User: The target is a winged helix-turn-helix domain.

Target sequence: MAEKKAAEKKVAEKTTAAKKKTTTKKSVAKKSEVLVDAENAGFRAGDVYQALSAVGTALSVAELAEKTGKTEAEVLLGIGWLLKEGKVKGLEGKVVLA

Starting nanobody, numbered sequentially along the chain: QVQLQESGGGLEQAGDSLRLSCAASGLTLSKYTAGWFRQAPGKEREFVAYISSNGGSTYYTNSVKGRFTISRDNAKNTVYLQMNSLKPEDTAVYYCARGKRGGWMPDDDLVDYWGQGTQVTVSS

The two are predicted to dock like this:
């Protein structure tokens, strides 16, 4: 557990690709570890917002999970925040910037 | 008095580095999400960087990724912004901010305390 300064945003993006993220295809792995608080919800909203901004088109929850490296549960937490703030809207089962 | 106090701003040349500090007095930073915004002349204030209460998560606007690093020292009730590879486009007043109940801070509606701002000027 190297205790380096973890200020590498690009490294964090790379590690999400190497993490145990392939589980999004499984139906058994329920979101058992989603931290439910305002701080986590806000960061997940940021993840979703940046992904939508980078693509410029509507994305599904699964596509957002893949692009952000987060679970679908985490993505939904962020989507809920953004919906409440009026920054995204639903479009045919997908999510798009409002 | 309750306030966030920025320091470390100044005049720099393109390519230089500068470190901003934000110390809180009369309020706790260490249990809240904190961040930096900036406002260039004639423009709206924009999000720069955001750090979780324990420092485990950071978030940056695209134009500063790889160049700026936000950090915090909770024992000192202080947040920092290390700005490397400065560009003239980074010229702005930089504001320290504390988020409402740890909220996401790219939108200033989610800020409950603002600092007074510190000027950073980057010449070519």
């Amino acid at each position: 557990m190297a205790e380096k300064k973890a200020a590498e945003k690009k490294v964090a993006e790379k590690t999400t690709a190497a993490k145990k993220k392939t589980t999004t295809k499984k139906s058994v792995a329920k979101k058992s570890e989603v931290l439910v608080d305002a701080e986590n919800a806000g960061f997940r909203a940021g993840d979703v917002y940046q992904a939508l901004s980078a693509v410029g088109t509507a994305l599904s929850v699964a596509e957002l999970a893949e692009k952000t490296g987060k679970t679908e549960a985490e993505v939904l937490l962020g989507i809920g925040w953004l919906l409440k703030e009026g920054k995204v809207k639903g479009l045919e089962g997908k999510v798009v910037l409002a | 008095q309750v306030q966030l106090q920025e320091s470390g701003g100044g005049l720099e040349q393109a390519g230089d580095s500068l470190r901003l500090s934000c110390a809180a007095s009369g309020l706790t930073l260490s249990k809240y999400t904190a961040g930096w915004f900036r406002q260039a002349p004639g423009k709206e204030r924009e999000f720069v960087a955001y750090i979780s209460s324990n420092g485990g998560s950071t978030y940056y606007t695209n134009s500063v990724k790889g160049r700026f690093t936000i950090s915090r020292d909770n024992a000192k009730n202080t947040v920092y912004l290390q700005m490397n590879s400065l560009k003239p486009e980074d010229t702005a007043v930089y504001y320290c901010a504390r988020g409402k109940r740890g909220g996401w801070m790219p939108d200033d509606d989610l800020v409950d305390y603002w600092g007074q701002g510190t000027q950073v000027t980057v010449s070519s």

All structures and binding effects discussed here are computed predictions, and none is a measurement.

The first step is Y50F in the nanobody's CDR2 with G102F in CDR3. The starting design has no reliable pose, so neither old residue has known contacts. Is binding worse or better?

Advisor: Worse, as predicted. Removing a hydroxyl at 50 and adding a ring at 102 leaves the pose unresolved, so contacts cannot explain the drop. The starting design remains the parent sequence.

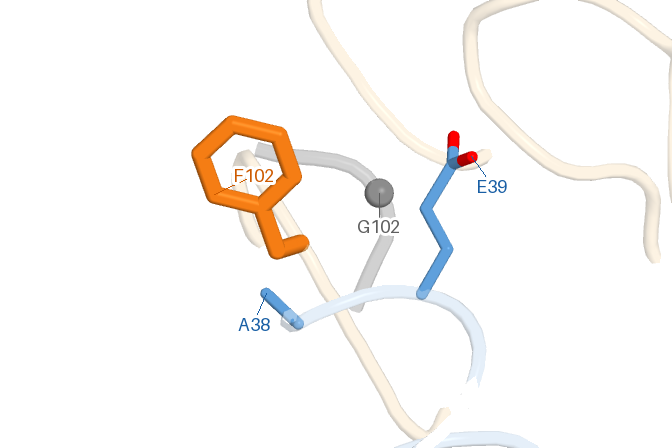
G102F near target Ala38 and Glu39, with the old side chain gray, the new one orange and target residues blue. Dashes in these pictures mark polar contacts in a single prediction; the text follows the consensus of the predictions, so the two can differ.

User: Any binding benefit from W104F and L110A, which shrink two CDR3 residues with no established partners?

Advisor: No predicted benefit, and no harm. Phe104 grazes target Gly42, while Ala110 makes no lasting contact. The pair is not kept.

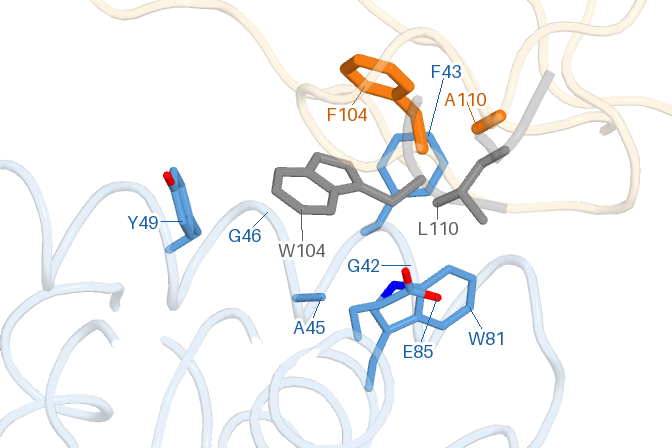
W104F and L110A with target Gly42, Phe43, Ala45, Gly46, Tyr49, Trp81 and Glu85.

User: Can you tell me whether S52Y with Y59L improves or worsens binding? Both are in CDR2, with no contacts assigned.

Advisor: It worsens predicted binding. CDR2 gains a ring at one position and loses one at another, but without a credible pose the cause stays unclear.

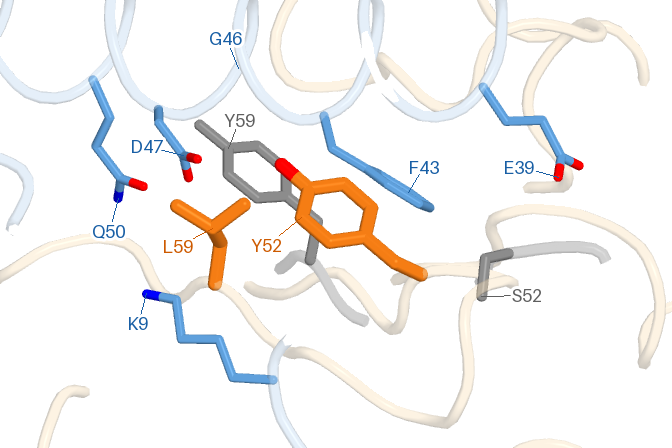
S52Y and Y59L with target Glu39, Phe43, Gly46, Asp47 and Gln50.

User: What would you expect from S52I, Y59E and W104L, at those same unplaced CDR2 and CDR3 positions?

Advisor: Probably weaker binding. Two aromatic side chains go and a negative charge arrives, yet the nanobody still finds no settled position, so I cannot single out a cause.

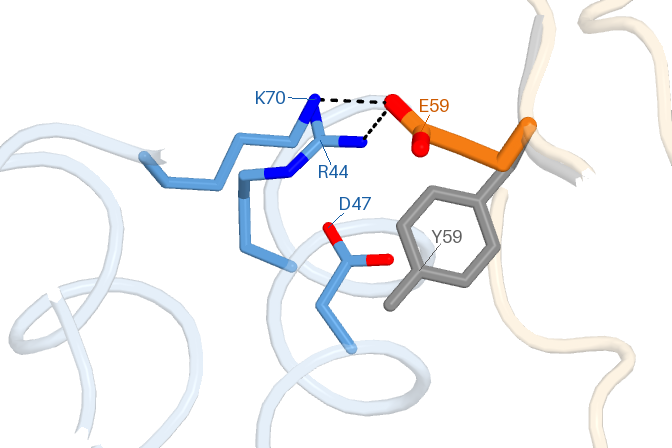
Y59E near target Arg44, Asp47 and Lys70, with the old binder overlaid on the new pose.

User: The next step pairs S57D in CDR2 with G102Q in CDR3, both still without known partners. Is binding worse or better?

Advisor: Better in the prediction, and a defined pose emerges. Asp57 lies against target Phe43 and forms a salt bridge with Arg44, both on a helix. Gln102 only brushes target Ala38, Glu39 and Trp81. The charge pair may anchor CDR2, though the two substitutions share the credit. This becomes the parent sequence.

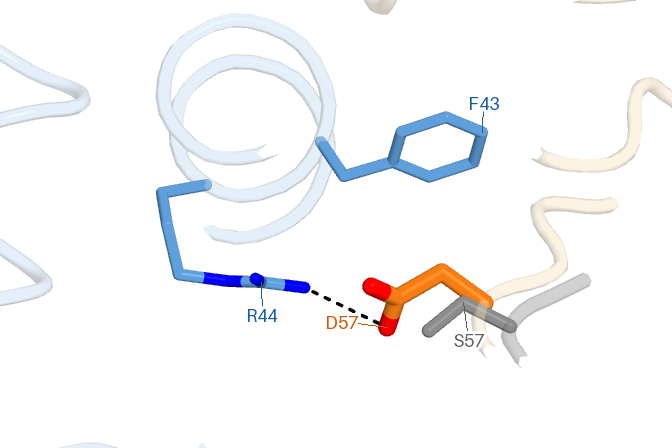
S57D beside target Phe43 and Arg44.

User: In CDR2, Tyr50 rests on target Phe43, Ser52 sits against Glu39 and Phe43, and Thr58 skims Phe43. Any benefit from Y50F, S52T and T58S?

Advisor: None. They are a large predicted liability, and the pose dissolves. Each change is only a hydroxyl or a methyl, which suggests that the fit around target Phe43 tolerates little adjustment.

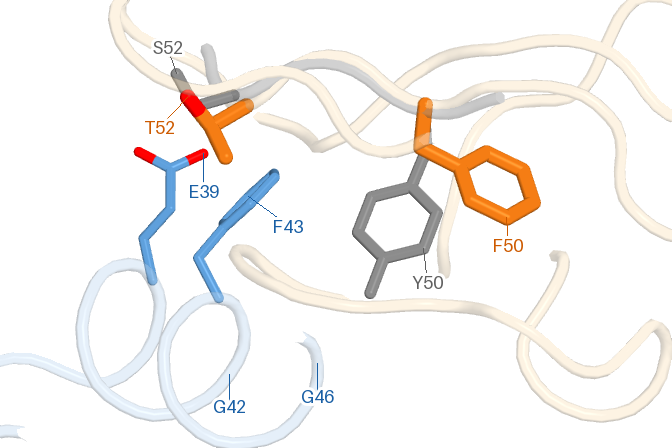
S52T and Y50F overlaid on the parent's pose, with target Glu39, Gly42, Phe43 and Gly46.

User: Ile51 in CDR2 lightly touches target Phe43, and Arg101 in CDR3 has no consistent partner. Does I51E with R101M improve or worsen binding?

Advisor: It greatly worsens predicted binding, leaving no dependable pose. Such sparse contacts do not explain that. Position 51 usually faces into a nanobody's core, so a charge there might disturb CDR2, but R101M could also contribute.

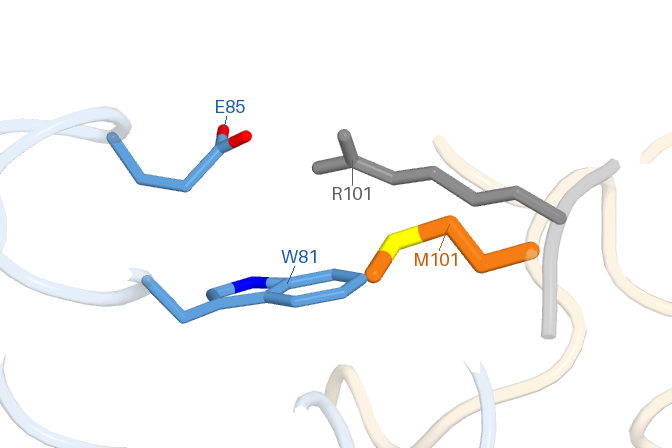
R101M overlaid on the parent's pose, near target Trp81 and Glu85.

User: What should I expect from I51L, D57G and D107S? Ile51 skims target Phe43, Asp57 contacts Phe43 and Arg44, and Asp107 in CDR3 grazes Lys87.

Advisor: Probably much weaker binding, with the pose lost. Glycine cannot form the salt bridge to target Arg44, which is a plausible cause, although the other two substitutions may add to it.

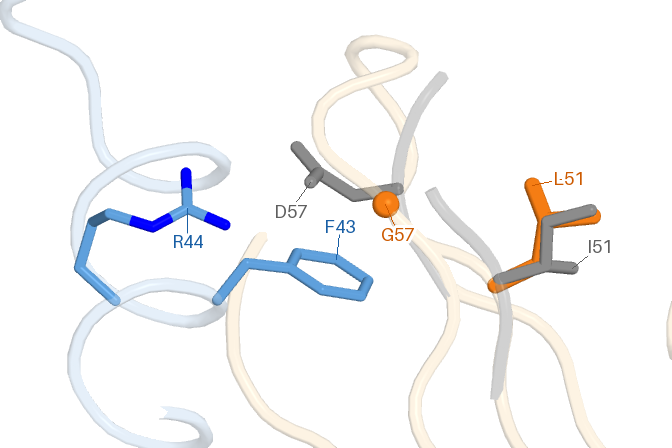
D57G and I51L overlaid on the parent's pose, with target Phe43 and Arg44.

User: Tyr59 in CDR2 lies across target Phe43, Gly46 and Gln50. Is binding worse or better with Y59I alone?

Advisor: Far better, by prediction. Ile59 covers target Phe43, Gly46 and Asp47. The nanobody's Lys65 loses its hydrogen bond to target Gln50, but framework Phe47 now presses against that residue. Framework Asn62 also hydrogen-bonds to the Gln50 backbone and meets target Ala54.

The compact, branched side chain probably lets the framework settle against the helix. Leucine here came with S52Y and before any pose existed, so it is no clean comparison. Y59I joins the parent sequence.

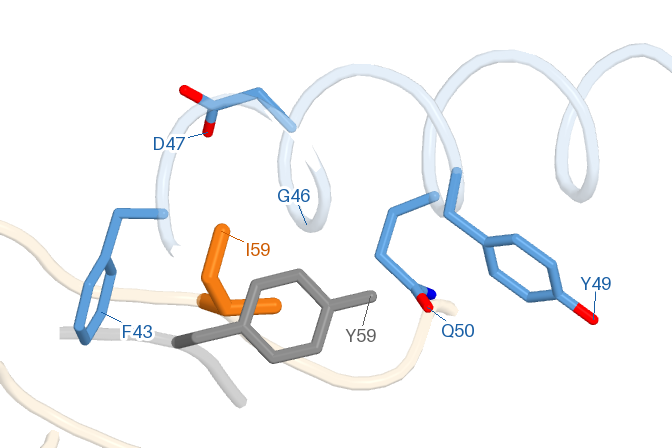
Y59I with target Phe43, Gly46, Asp47, Tyr49 and Gln50.

User: Asp107 in CDR3 now forms a salt bridge with Lys87, in a target loop. Any benefit from D107R?

Advisor: None. It is a major predicted liability. Arg107 pairs with target Glu85 instead, and the nanobody's Phe47 loses contact with target Gln50. Salt bridges are evidently not interchangeable: the short acid probably holds CDR3 in a position that suits the rest of the interface.

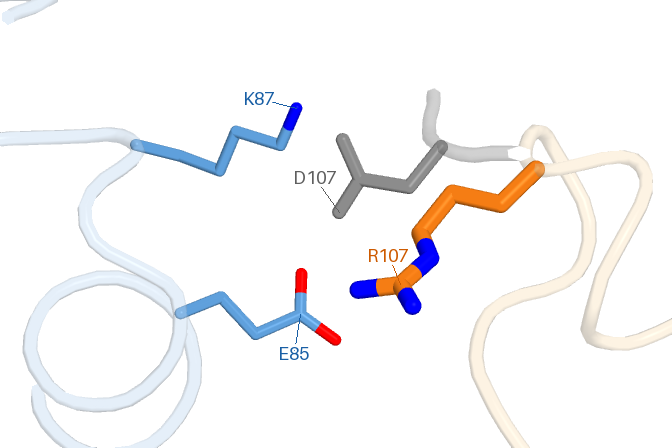
D107R with target Glu85 and Lys87.

User: Thr33 in CDR1 hydrogen-bonds to target Glu39 and touches Phe43. Ser53 in CDR2 bonds to Glu39 through both backbone and side chain. Do T33S and S53L improve or worsen binding?

Advisor: They worsen it sharply in the model. Ser33 keeps both contacts, and Leu53 keeps the backbone bond while leaning on Glu39. However, the pose shifts, taking Ile59 off target Asp47 and Trp104 off target Ala45 and Trp81. Replacing a hydroxyl with nonpolar bulk beside a carboxylate may be responsible, though T33S cannot be excluded.

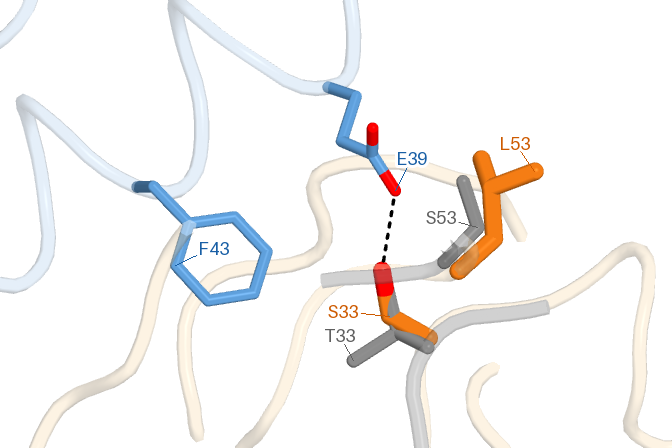
T33S and S53L with target Glu39 and Phe43.

User: What would D57N, Q102G and V111I do? Asp57 holds target Phe43 and Arg44, Gln102 now rests on target Trp81, and Val111 in CDR3 has no regular contact.

Advisor: Probably weaken binding a great deal. Asn57 stays on Phe43 but offers Arg44 only a neutral hydrogen bond. Gly102 leaves Trp81 and just brushes target Ala38 and Glu39, while Ile111 gains nothing. Ile59 also slips off target Asp47. The lost charge and lost packing could both matter.

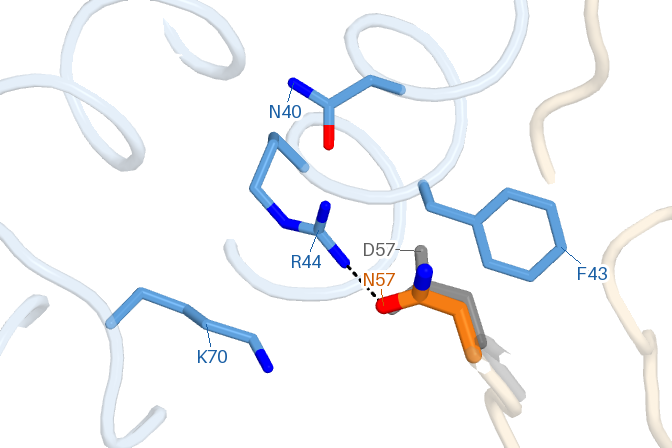
D57N with target Asn40, Phe43, Arg44 and Lys70.

User: Is binding worse or better with Y50N, S53N and D57E? These CDR2 residues currently contact target Phe43, Glu39, and Phe43 plus Arg44, respectively.

Advisor: Much worse, as modelled. Asn50 and Glu57 still touch Phe43, and the Arg44 salt bridge survives, but Asn53 bonds to Glu39 only through its backbone.

The nanobody's Arg101 gains target Trp81 and Glu85, and Gln102 gains Glu39. Against that, Thr33 loses its bond to Glu39, Phe47 leaves target Gln50, and Trp104 leaves Trp81. Keeping the charge at 57 is not enough here, perhaps because side-chain length and shape also matter.

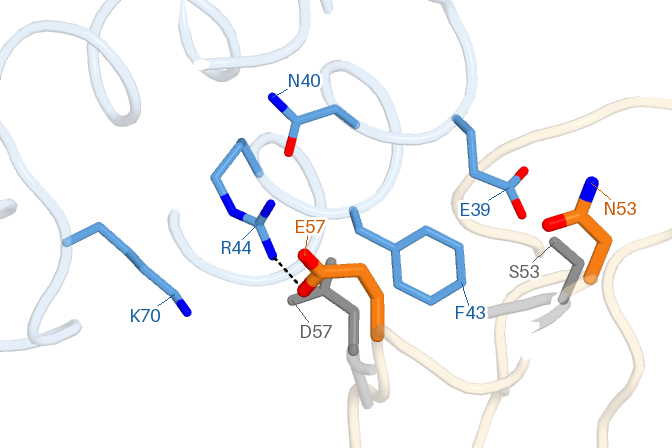
D57E and S53N with target Glu39, Asn40, Phe43, Arg44 and Lys70.

User: Ser53 bonds to target Glu39, and Ile59 covers target Phe43, Gly46 and Asp47. Any benefit from S53R with I59Y?

Advisor: None, and the predicted cost is large. Arg53 keeps the backbone bond and forms salt bridges with target Asp37 and Glu39. Tyr59 lies on Phe43, Gly46 and target Gln50, and both it and the nanobody's Lys65 hydrogen-bond to Gln50. The framework contacts from Phe47 and Asn62 vanish. That reverses the changes seen with Y59I, so tyrosine is a likely cause, and arginine's own effect stays uncertain.

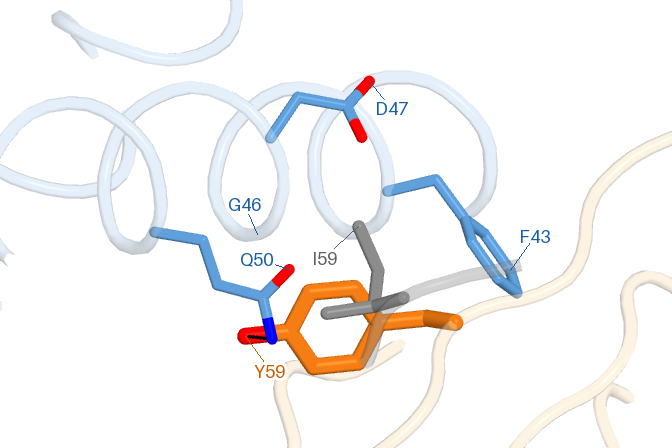
I59Y with target Phe43, Gly46, Asp47 and Gln50.

User: In CDR3, Trp104 nestles among target Ala45, Gly46, Tyr49, Trp81 and Leu82, while Pro106 and Leu110 have no stable contacts. Do W104Y, P106N and L110Y improve or worsen binding?

Advisor: They improve predicted binding. Tyr104 gives up Tyr49, keeps the other partners and adds target Gly42 and Lys87. Asn106 hydrogen-bonds to target Gln50. Tyr110 lies against Trp81 and Lys87 and hydrogen-bonds to target Glu85. The gain may come from engaging two idle positions while keeping a ring at 104, but no substitution is isolated. All three enter the parent sequence.

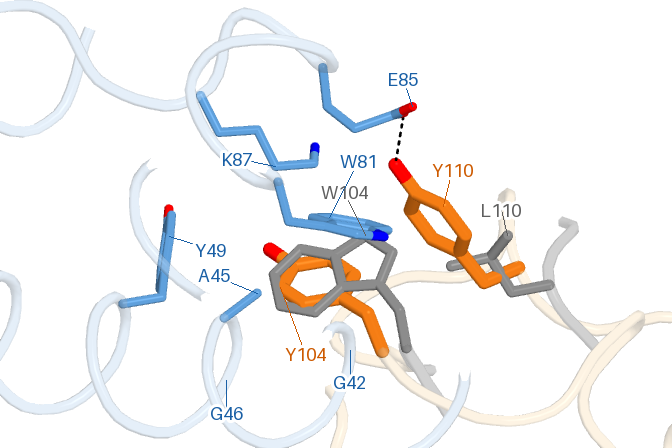
W104Y and L110Y with target Gly42, Ala45, Gly46, Tyr49, Trp81, Glu85 and Lys87.

User: What would you expect from S53E and Y110I, given Ser53's bonds to target Glu39 and Tyr110's contacts with target Trp81, Glu85 and Lys87?

Advisor: Probably far weaker binding. Glu53 keeps the backbone bond but puts a negative charge next to Glu39, and Ile110 holds no lasting contact. The pose moves, separating Phe47 from target Gln50, Ile59 from target Asp47, and Tyr104 from target Ala45. Both repulsion and the missing ring plausibly contribute.

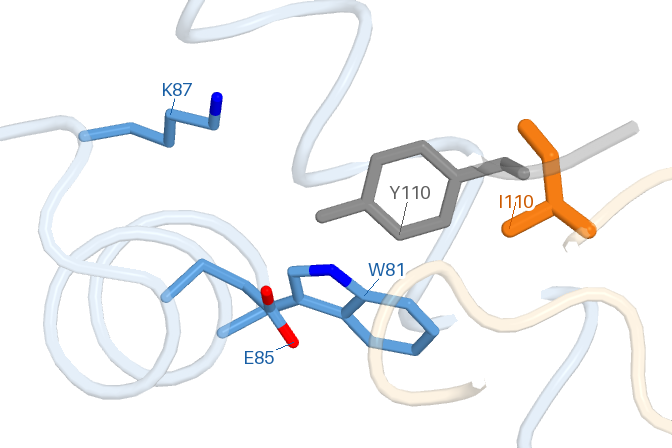
Y110I with target Trp81, Glu85 and Lys87.

User: Is binding worse or better with I59Y and Y110A? Ile59 sits on target Phe43, Gly46 and Asp47, and Tyr110 on target Trp81, Glu85 and Lys87.

Advisor: Far worse in the prediction, with no trustworthy pose. Tyrosine at 59 has already fared worse than isoleucine, and alanine is probably too short to reach Tyr110's partners, so both sides of the interface may suffer.

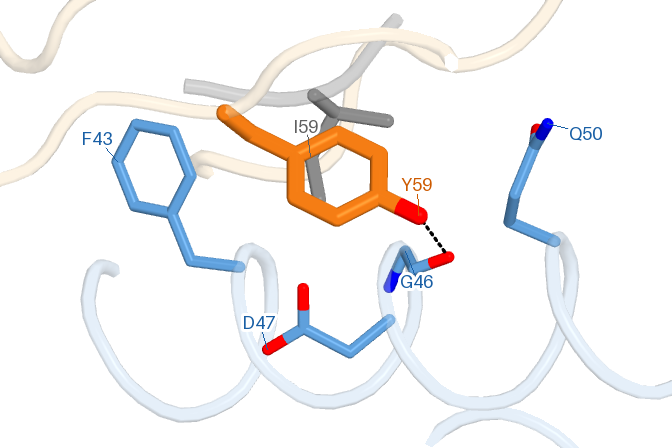
I59Y with target Phe43, Gly46, Asp47 and Gln50.

User: Which design is best overall, and what does this target want?

Advisor: The best carries S57D, Y59I, G102Q, W104Y, P106N and L110Y. Its interface is confidently modelled, and its predicted binding is far better than the starting design's.

Its sequence is: QVQLQESGGGLEQAGDSLRLSCAASGLTLSKYTAGWFRQAPGKEREFVAYISSNGGDTIYTNSVKGRFTISRDNAKNTVYLQMNSLKPEDTAVYYCARGKRQGYMNDDDYVDYWGQGTQVTVSS

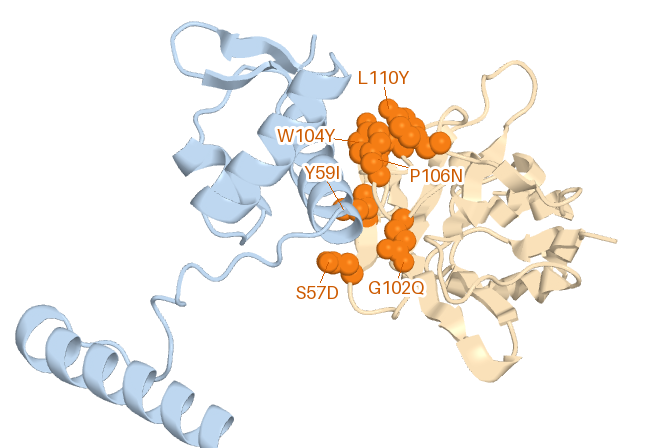
The whole final complex, with the target pale blue, the binder pale orange and side chains that differ from the start as orange spheres.

The predictions favor a close fit around target Phe43, supplied by the nanobody's Thr33, Tyr50, Ser52, Asp57 and Ile59. Target Glu39 suits small hydroxyl donors at 33 and 53, with Gln102 alongside, and target Arg44 suits a short acid at 57. Compact, nonpolar isoleucine at 59 appears to let framework Phe47 and Asn62 reach target Gln50 and Ala54.

In CDR3, they favor an aromatic ring at 104 between the target's Gly46 and Trp81 helices, and a polar amide at 106 for target Gln50. An acid at 107 complements target Lys87, while tyrosine at 110 offers a ring to target Trp81 and a hydroxyl to Glu85.

The clearest choices to avoid are tyrosine at 59 and arginine at 107, the only positions changed alone. With less certainty, the predictions also disfavor bulk or negative charge at 53, removing or lengthening the acid at 57, altering positions 50 to 52, and losing the ring at 110. An added salt bridge does not ensure better predicted binding when contacts elsewhere are lost.